Client: How does a binder hold a surface where greasy rings and prolines lie among charged side chains and exposed backbone? That is the problem at this site on UbiX, a flavin prenyltransferase from Euryarchaeota, and I have a helical minibinder to start from.

The target is: MTDRVIVGVTGATGQAYAVSALELLDRTDVDVHLIVSDAARVTLRQETDYAVGDLLELGDTVHDIDNIGAKTASGSFRTAGMLITPCSMKTLAAIAHGYSGNLITRSADVTLKERRPLVLMPRESPFNRIHLENMLTVTDAGGIVVPPFPSFYQRPDSVEEMVDTTMKRALSQLGVDLEHDEWDGVGA

The starting binder is: QNFFAGDPSAQRYLRAIAAYDALDGDPRKFLAYLRENISAEELREIMEARVKIYDRWDALLASGERIPFYDFLVEAFGEDEIEEILRN

Here is the predicted structure of the unmutated complex.
């Protein structure tokens, strides 16, 4: 198997997005390299029924966030890209300013340097103008920042379905081909 | 019903969604649109309105109602207001 992605999970609201992304990836042959921040471990327990261990089991390889020497920090470790979901505003700011203080931010820096897709899902509500400028800075550096706004053509019956649809779109940016609902956009 | 009709911050949130869709869901163009067209105060109001809107939708789902988010928005703003905003 040659397809490989890095998934970073940080301590922001919206841990259901991390669960959705990892469950979707688990249905594929993609080699998932998972990094979970300490803050994310707390937030996951507060927002979901997932135990931290259950989330970690969805990763094929789990890296310690403090291990800046891990394979994900090396450009020679080939990946299809990196997804950070949810992406805290602290992590967004660090990436926007080139501050690689942990394995998530270092892996993101390597991903951008190697011109691989870096997809961030910032999850702060409400976010302010400073956060917006950081999103634009990462965008200008070649990252893909998915803002927390739905399209009008979403038709989810539940929050869970909305999350899954959003994550399928994010994963498609990494070249992960998941089954799409053919009915998503009448006339689109 | 009509929970957000005439609410300026909720209308701004809805207009932001419409703008995102009009930009073909392109994140780069949409982030640039926000910087160029939305003041810092307006952005705060939009994001606070988002919380109120999702909280209301989630409350309906928790009560056992099965309503897609788009249909919820139509109910929450009223058909006339939704059509006016989406048309622009």
């Amino acid at each position: 198997m040659t397809d490989r992605v890095i998934v970073g999970v940080t301590g922001a609201t919206g841990q259901a997005y991390a669960v959705s992304a990892l469950e979707l990836l688990d249905r594929t042959d993609v080699d998932v390299h998972l990094i979970v921040s300490d803050a994310a471990r707390v937030t996951l327990r507060q927002e979901t029924d997932y135990a931290v261990g259950d989330l970690l089991e969805l990763g094929d390889t789990v890296h310690d966030i403090d291990n800046i020497g891990a394979k994900t920090a090396s450009g020679s470790f080939r990946t299809a890209g990196m997804l950070i979901t949810p992406c805290s505003m602290k992590t967004l700011a660090a990436i926007a300013h080139g501050y690689s203080g942990n394995l998530i931010t270092r892996s993101a820096d390597v991903t951008l340097k190697e011109r691989r897709p870096l997809v961030l899902m910032p999850r702060e509500s409400p976010f302010n103008r400073i956060h917006l400028e950081n999103m634009l800075t990462v965008t200008d550096a070649g990252g893909i920042v998915v803002p927390p706004f739905p399209s009008f053509y979403q038709r989810p019956d539940s929050v869970e379905e909305m999350v899954d649809t959003t994550m399928k779109r994010a994963l498609s940016q990494l070249g992960v081909d998941l089954e799409h609902d053919e009915w998503d956009g009448v006339g689109a | 019903q009509n929970f957000f009709a005439g609410d300026p911050s909720a209308q701004r949130y809805l207009r932001a969604i419409a703008a995102y869709d009009a930009l073909d869901g392109d994140p780069r163009k949409f982030l640039a649109y926000l910087r160029e067209n939305i003041s810092a105060e307006e952005l705060r109001e939009i994001m606070e309105a988002r919380v109120k809107i999702y909280d209301r939708w989630d409350a309906l789902l928790a009560s056992g109602e099965r309503i897609p988010f788009y249909d919820f928005l139509v109910e929450a703003f009223g058909e006339d207001e939704i059509e006016e905003i989406l048309r622009n």

Consultant: It has to cover the nonpolar patches while giving polar groups partners. Every structure and binding effect here is computed and would need checking by experiment. Residues numbered above 100 are the target's; the rest are the binder's unless I specify. Each variant is compared with the working design, the best so far.

Client: R35 forms a salt bridge with E133, and R50 hydrogen-bonds to the P148 backbone near the like-charged R123. Does R35L with R50Q weaken binding?

Consultant: Yes, it is predicted to. L35 lies against R129, L132, E133 and L136, and Q50 against F149. The salt bridge and the P148 bond disappear, and the added packing probably cannot repay them.

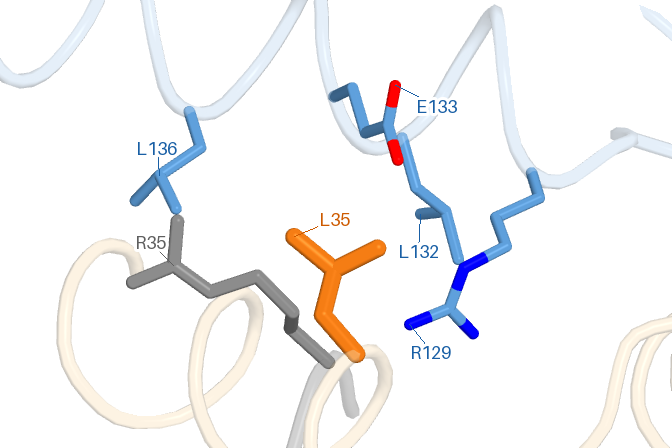
R35L beside target R129, L132, E133 and L136, with the old side chain gray, the new one orange and target residues blue. These views use one predicted model apiece and draw its polar contacts as dashes; the description keeps to bonds found in a majority of the models.

Client: I38 bonds to R129 through its backbone, while E42 has no lasting target contact. Could I38L with E42D cost the binder some grip?

Consultant: Yes, the modelled grip loosens. L38 keeps the bond and D42 stays clear of the target. Distant P68 loses R155, but the contacts offer no clear explanation.

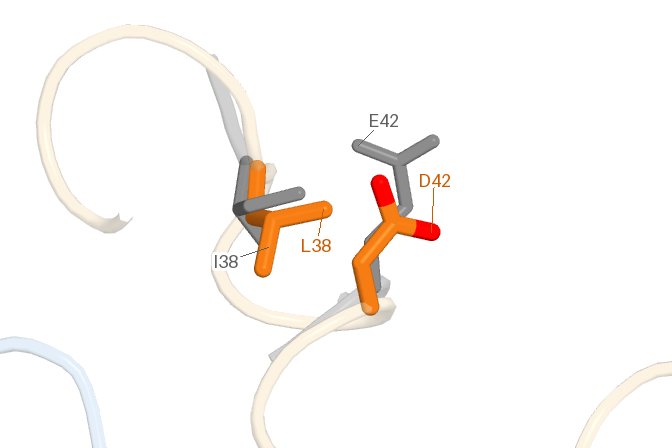
I38L and E42D, with no target residue near enough to show.

Client: Loop residue G25 makes no regular contact, and Y54 rests on M162. Can G25Y with Y54I be regarded as beneficial?

Consultant: Yes, the prediction is favourable, and both swaps enter the working design. Y25 reaches S151 and R169 and hydrogen-bonds to the F152 backbone, while I54 only grazes M162. The tyrosine plausibly helps by occupying unused surface, though neither swap is isolated.

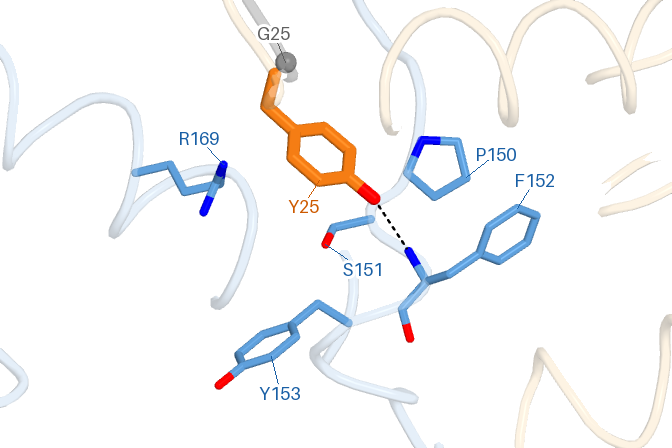
G25Y with target P150, S151, F152, Y153 and R169.

Client: R50 now bonds to the backbones of E124 and P148, and L86 touches F152. How do R50A and L86R affect the thermodynamic favourability of binding?

Consultant: It drops sharply in the prediction, and no reliable bound arrangement emerges. Alanine cannot supply those side-chain bonds, and arginine brings charge to an aromatic patch; either could be responsible.

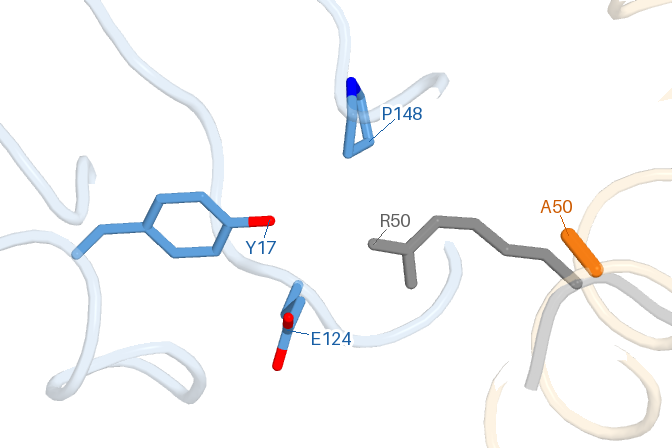
R50A overlaid on the earlier pose, with the target's Y17, E124 and P148.

Client: In the third helix, A40 grazes R129, and L43 sits against F127, N128 and L132. How would A40S with L43I change engagement?

Consultant: They weaken predicted engagement. S40 still just brushes R129, while I43 retains only F127. Isoleucine branches nearer the backbone and may fit this spot less well.

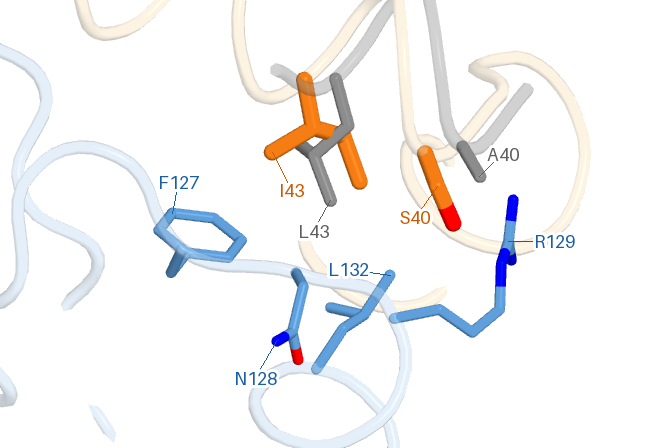
L43I and A40S with target F127, N128, R129 and L132.

Client: L31 nestles among L132, M135, L136 and V145, and Y70 lies on F152 and R155. Does L31Q with Y70F weaken binding?

Consultant: Yes, greatly, by the calculation. F70 keeps both partners, but Q31 leaves the hydrophobic cluster for T139. A polar amide in that greasy patch is the likelier culprit.

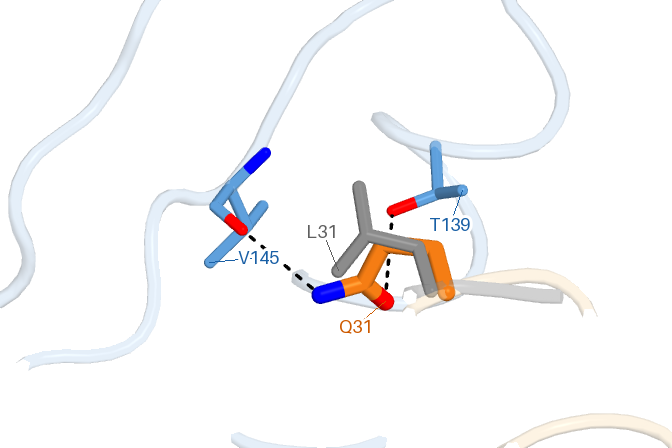
L31Q with target T139 and V145, the old binder overlaid on the new pose.

Client: Y25 holds S151, R169 and the F152 backbone, while W57 spans P156 through V159, plus M162. Could Y25A with W57L cost some grip?

Consultant: Yes, the expected grip loosens. A25 scarcely reaches R169, and L57 touches only V159. Losing the broad rings probably leaves too much surface uncovered.

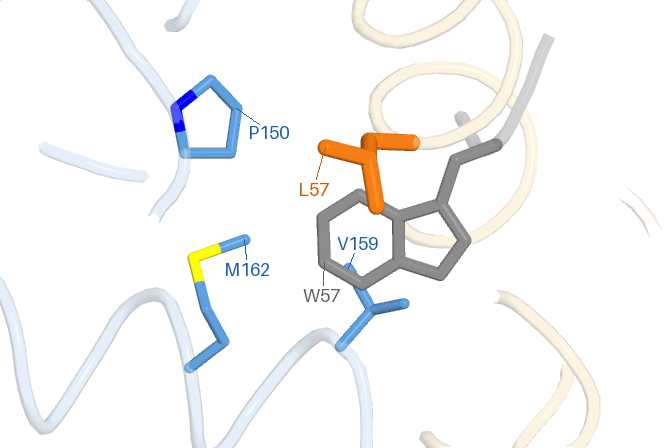
W57L with target P150, V159 and M162, the old binder overlaid on the new pose.

Client: M47 covers P126, F127 and F149. F69 covers P150, P156 and M162, with a backbone bond to P156. Are M47A and F69A beneficial?

Consultant: No, they are predicted to be severely detrimental, leaving the binder's placement uncertain. Methyl groups presumably cannot fill the space these large hydrophobic side chains occupy.

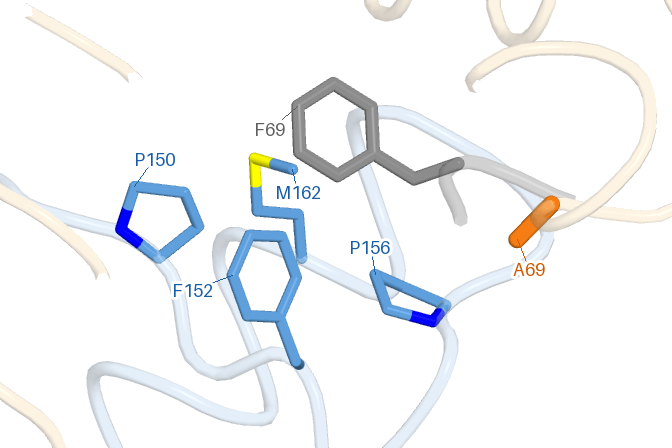
F69A overlaid on the earlier pose, with target P150, F152, P156 and M162.

Client: L34 leans on L132, and Y70 on F152 and R155. What do L34Q and Y70W do to the favourability of binding?

Consultant: The computed favourability falls steeply. Q34 hydrogen-bonds to R129 and the F127 backbone, and W70 adds a bond to the P150 backbone. Yet the binder shifts, and Y20 loses P147 and F149. The new bonds seem a poor trade for the displaced packing.

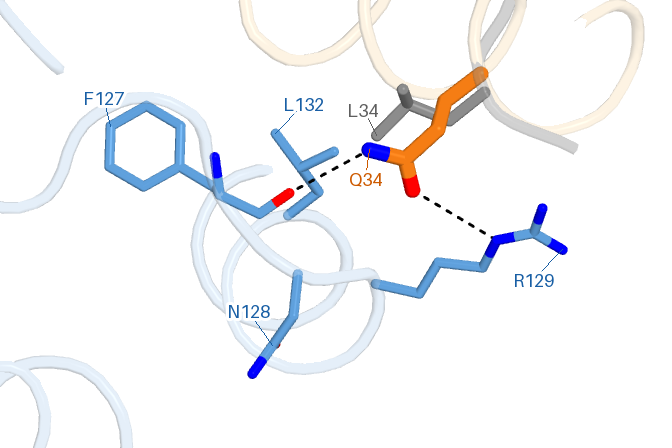
L34Q with target F127, N128, R129 and L132, the old binder overlaid on the new pose.

Client: D58 touches V159, and F69 sits on P150, P156 and M162. How would D58P with F69R change engagement?

Consultant: Predicted engagement becomes much weaker, with no trustworthy pose. Proline may disrupt the third helix, and arginine puts charge into a nonpolar hollow.

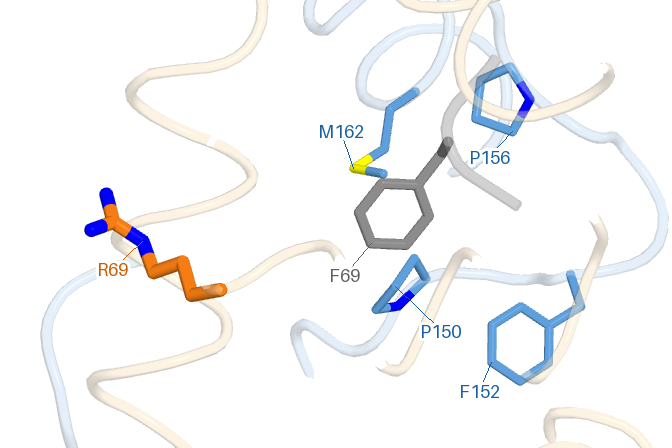
F69R overlaid on the earlier pose, with target P150, F152, P156 and M162.

Client: Y20 rests on P147 and F149, while R35 pairs with E133 and touches L136. Does Y20F with R35K weaken binding?

Consultant: Yes, the model shows a large loss. F20 keeps its partners, and K35 even keeps the salt bridge, so the contacts leave this unexplained. Conservative swaps are not automatically safe.

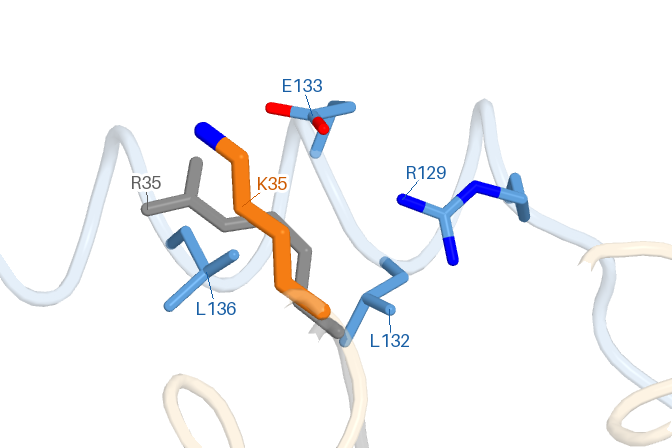
R35K with target R129, L132, E133 and L136.

Client: I54 just brushes M162, and D58 touches V159. Could I54M with D58E cost some grip?

Consultant: No, the predicted grip tightens, and both join the working design. M54 reaches P150, E58 lies against M162, and D21 gains a hydrogen bond to Y153, although W57 gives up some contacts. Longer, flexible side chains may span this gap better; the credit belongs to the pair.

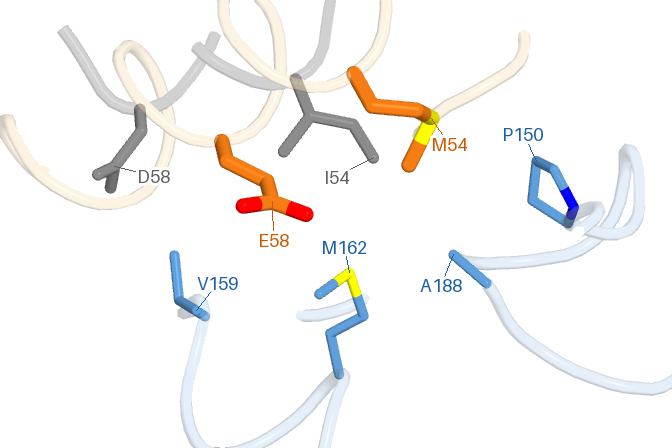
D58E and I54M with target P150, V159, M162 and A188.

Client: R35 still pairs with E133, and W57 now covers Q154, P156 and M162. Is R35L with W57I beneficial?

Consultant: No, it is strongly detrimental in the model. L35 forfeits the salt bridge, and I57 meets P150, V159 and M162. The binder shifts, and D21 loses F152 and Y153. Weakening both ends of the interface may be what unseats it.

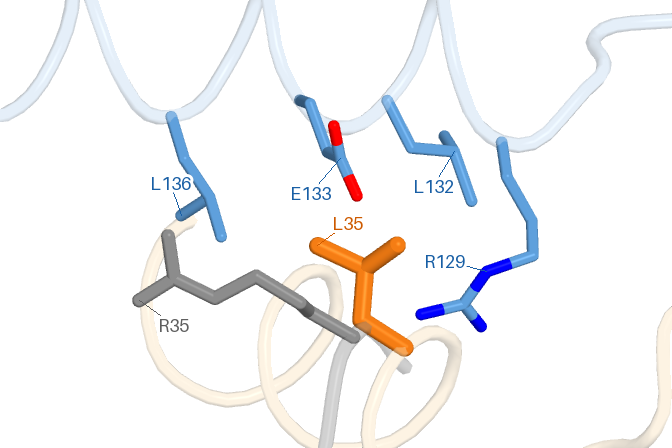
R35L with target R129, L132, E133 and L136.

Client: And R35L with M47Q, given R35's bridge to E133 and M47's seat on P126, F127 and F149? How is favourability affected?

Consultant: It is predicted to go down. Q47 bonds to the F127 backbone but loses F149, and L35 again lacks the bridge. Every variant with R35L fares worse, which suggests the arginine matters, though another swap always accompanies it.

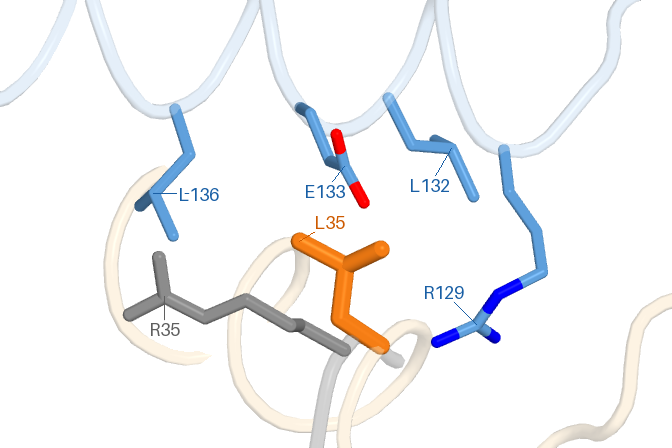
R35L beside target R129, L132, E133 and L136.

Client: I17 touches P150 and F152. R50 bonds to S125 and the P148 backbone, close to R123. How would I17V with R50Q change engagement?

Consultant: Predicted engagement is essentially unchanged, so the working design stays. V17 keeps F152 but loses P150. Q50 loses S125, yet this time preserves the P148 bond, and it removes a positive charge near R123. These effects may cancel.

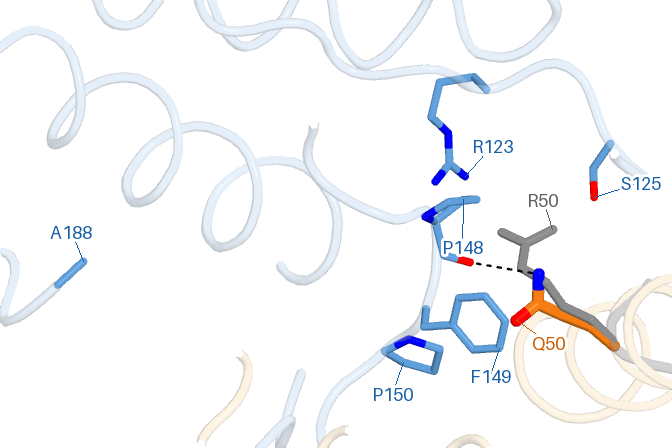
R50Q with target R123, S125, P148, F149, P150 and A188.

Client: R50 has those same bonds, while F69 touches P150 and bonds backbone to backbone with Q154. Does R50I with F69L weaken binding?

Consultant: Yes, substantially, in the prediction. I50 meets F149 and P150 without any hydrogen bond, and L69 moves to F152 and P156, bonding to the latter's backbone. Y13 and Y20 lose F149. Hydrophobicity alone seems unable to replace a donor and a ring.

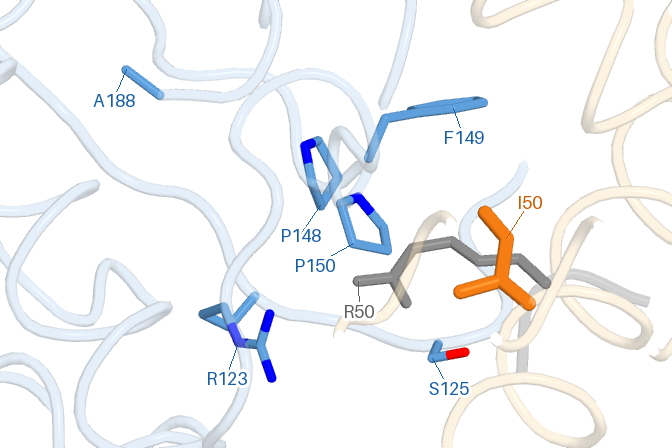
R50I with target R123, S125, P148, F149, P150 and A188.

Client: I17 sits on P150 and F152, and L43 on F127, N128 and L132. Could I17F with L43I cost some grip?

Consultant: Yes, the computed grip loosens greatly. F17 spreads from F149 to F152, but A18 and D21 lose F152, and the D21 bond to Y153 breaks. The ring may crowd out its neighbours, while I43 again misses L132.

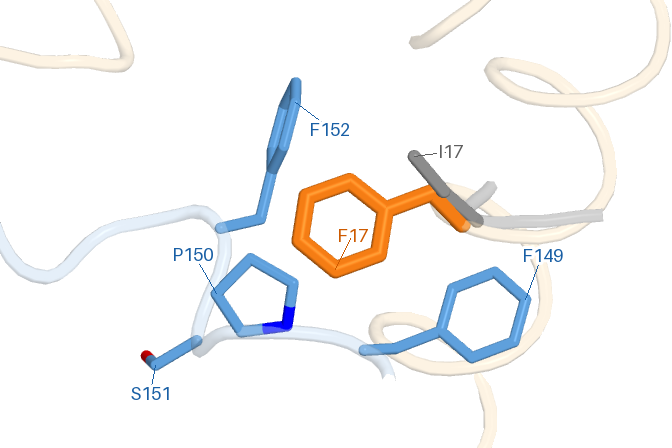
I17F with target F149, P150, S151 and F152.

Client: Which design comes out best overall?

Consultant: The one carrying G25Y, Y54M (by way of isoleucine) and D58E. It is predicted to bind far better than the start, with a confidently modelled interface.

Its sequence is: QNFFAGDPSAQRYLRAIAAYDALDYDPRKFLAYLRENISAEELREIMEARVKIMDRWEALLASGERIPFYDFLVEAFGEDEIEEILRN

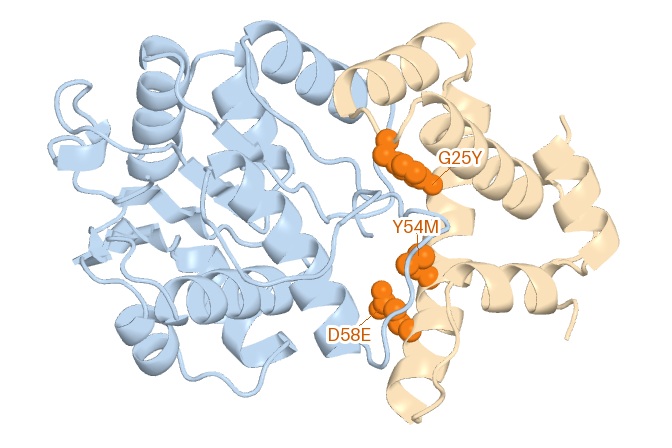
The final complex, with the target pale blue, the binder pale orange and side chains differing from the start as orange spheres.

Client: So what does this target want from a binder?

Consultant: With the caution that all swaps come in pairs, the predictions favour hydrophobic coverage of well-matched shape. That means leucines at 31, 34 and 43 around L132, methionine at 47 over P126, F127 and F149, and Y20 and a modest aliphatic residue at 17 along the P147 to F152 loop. Farther along, they favour F69 and M54 on P150, with W57 and E58 against M162.

For polar contacts, they favour Y25 reaching the F152 backbone, arginine at 35 opposite E133, and a side-chain donor at 50 for the P148 backbone. They disfavour polar or charged groups in the greasy patches, trimming large anchors, isoleucine at 43, proline within the third helix, and extra bulk that displaces neighbouring contacts.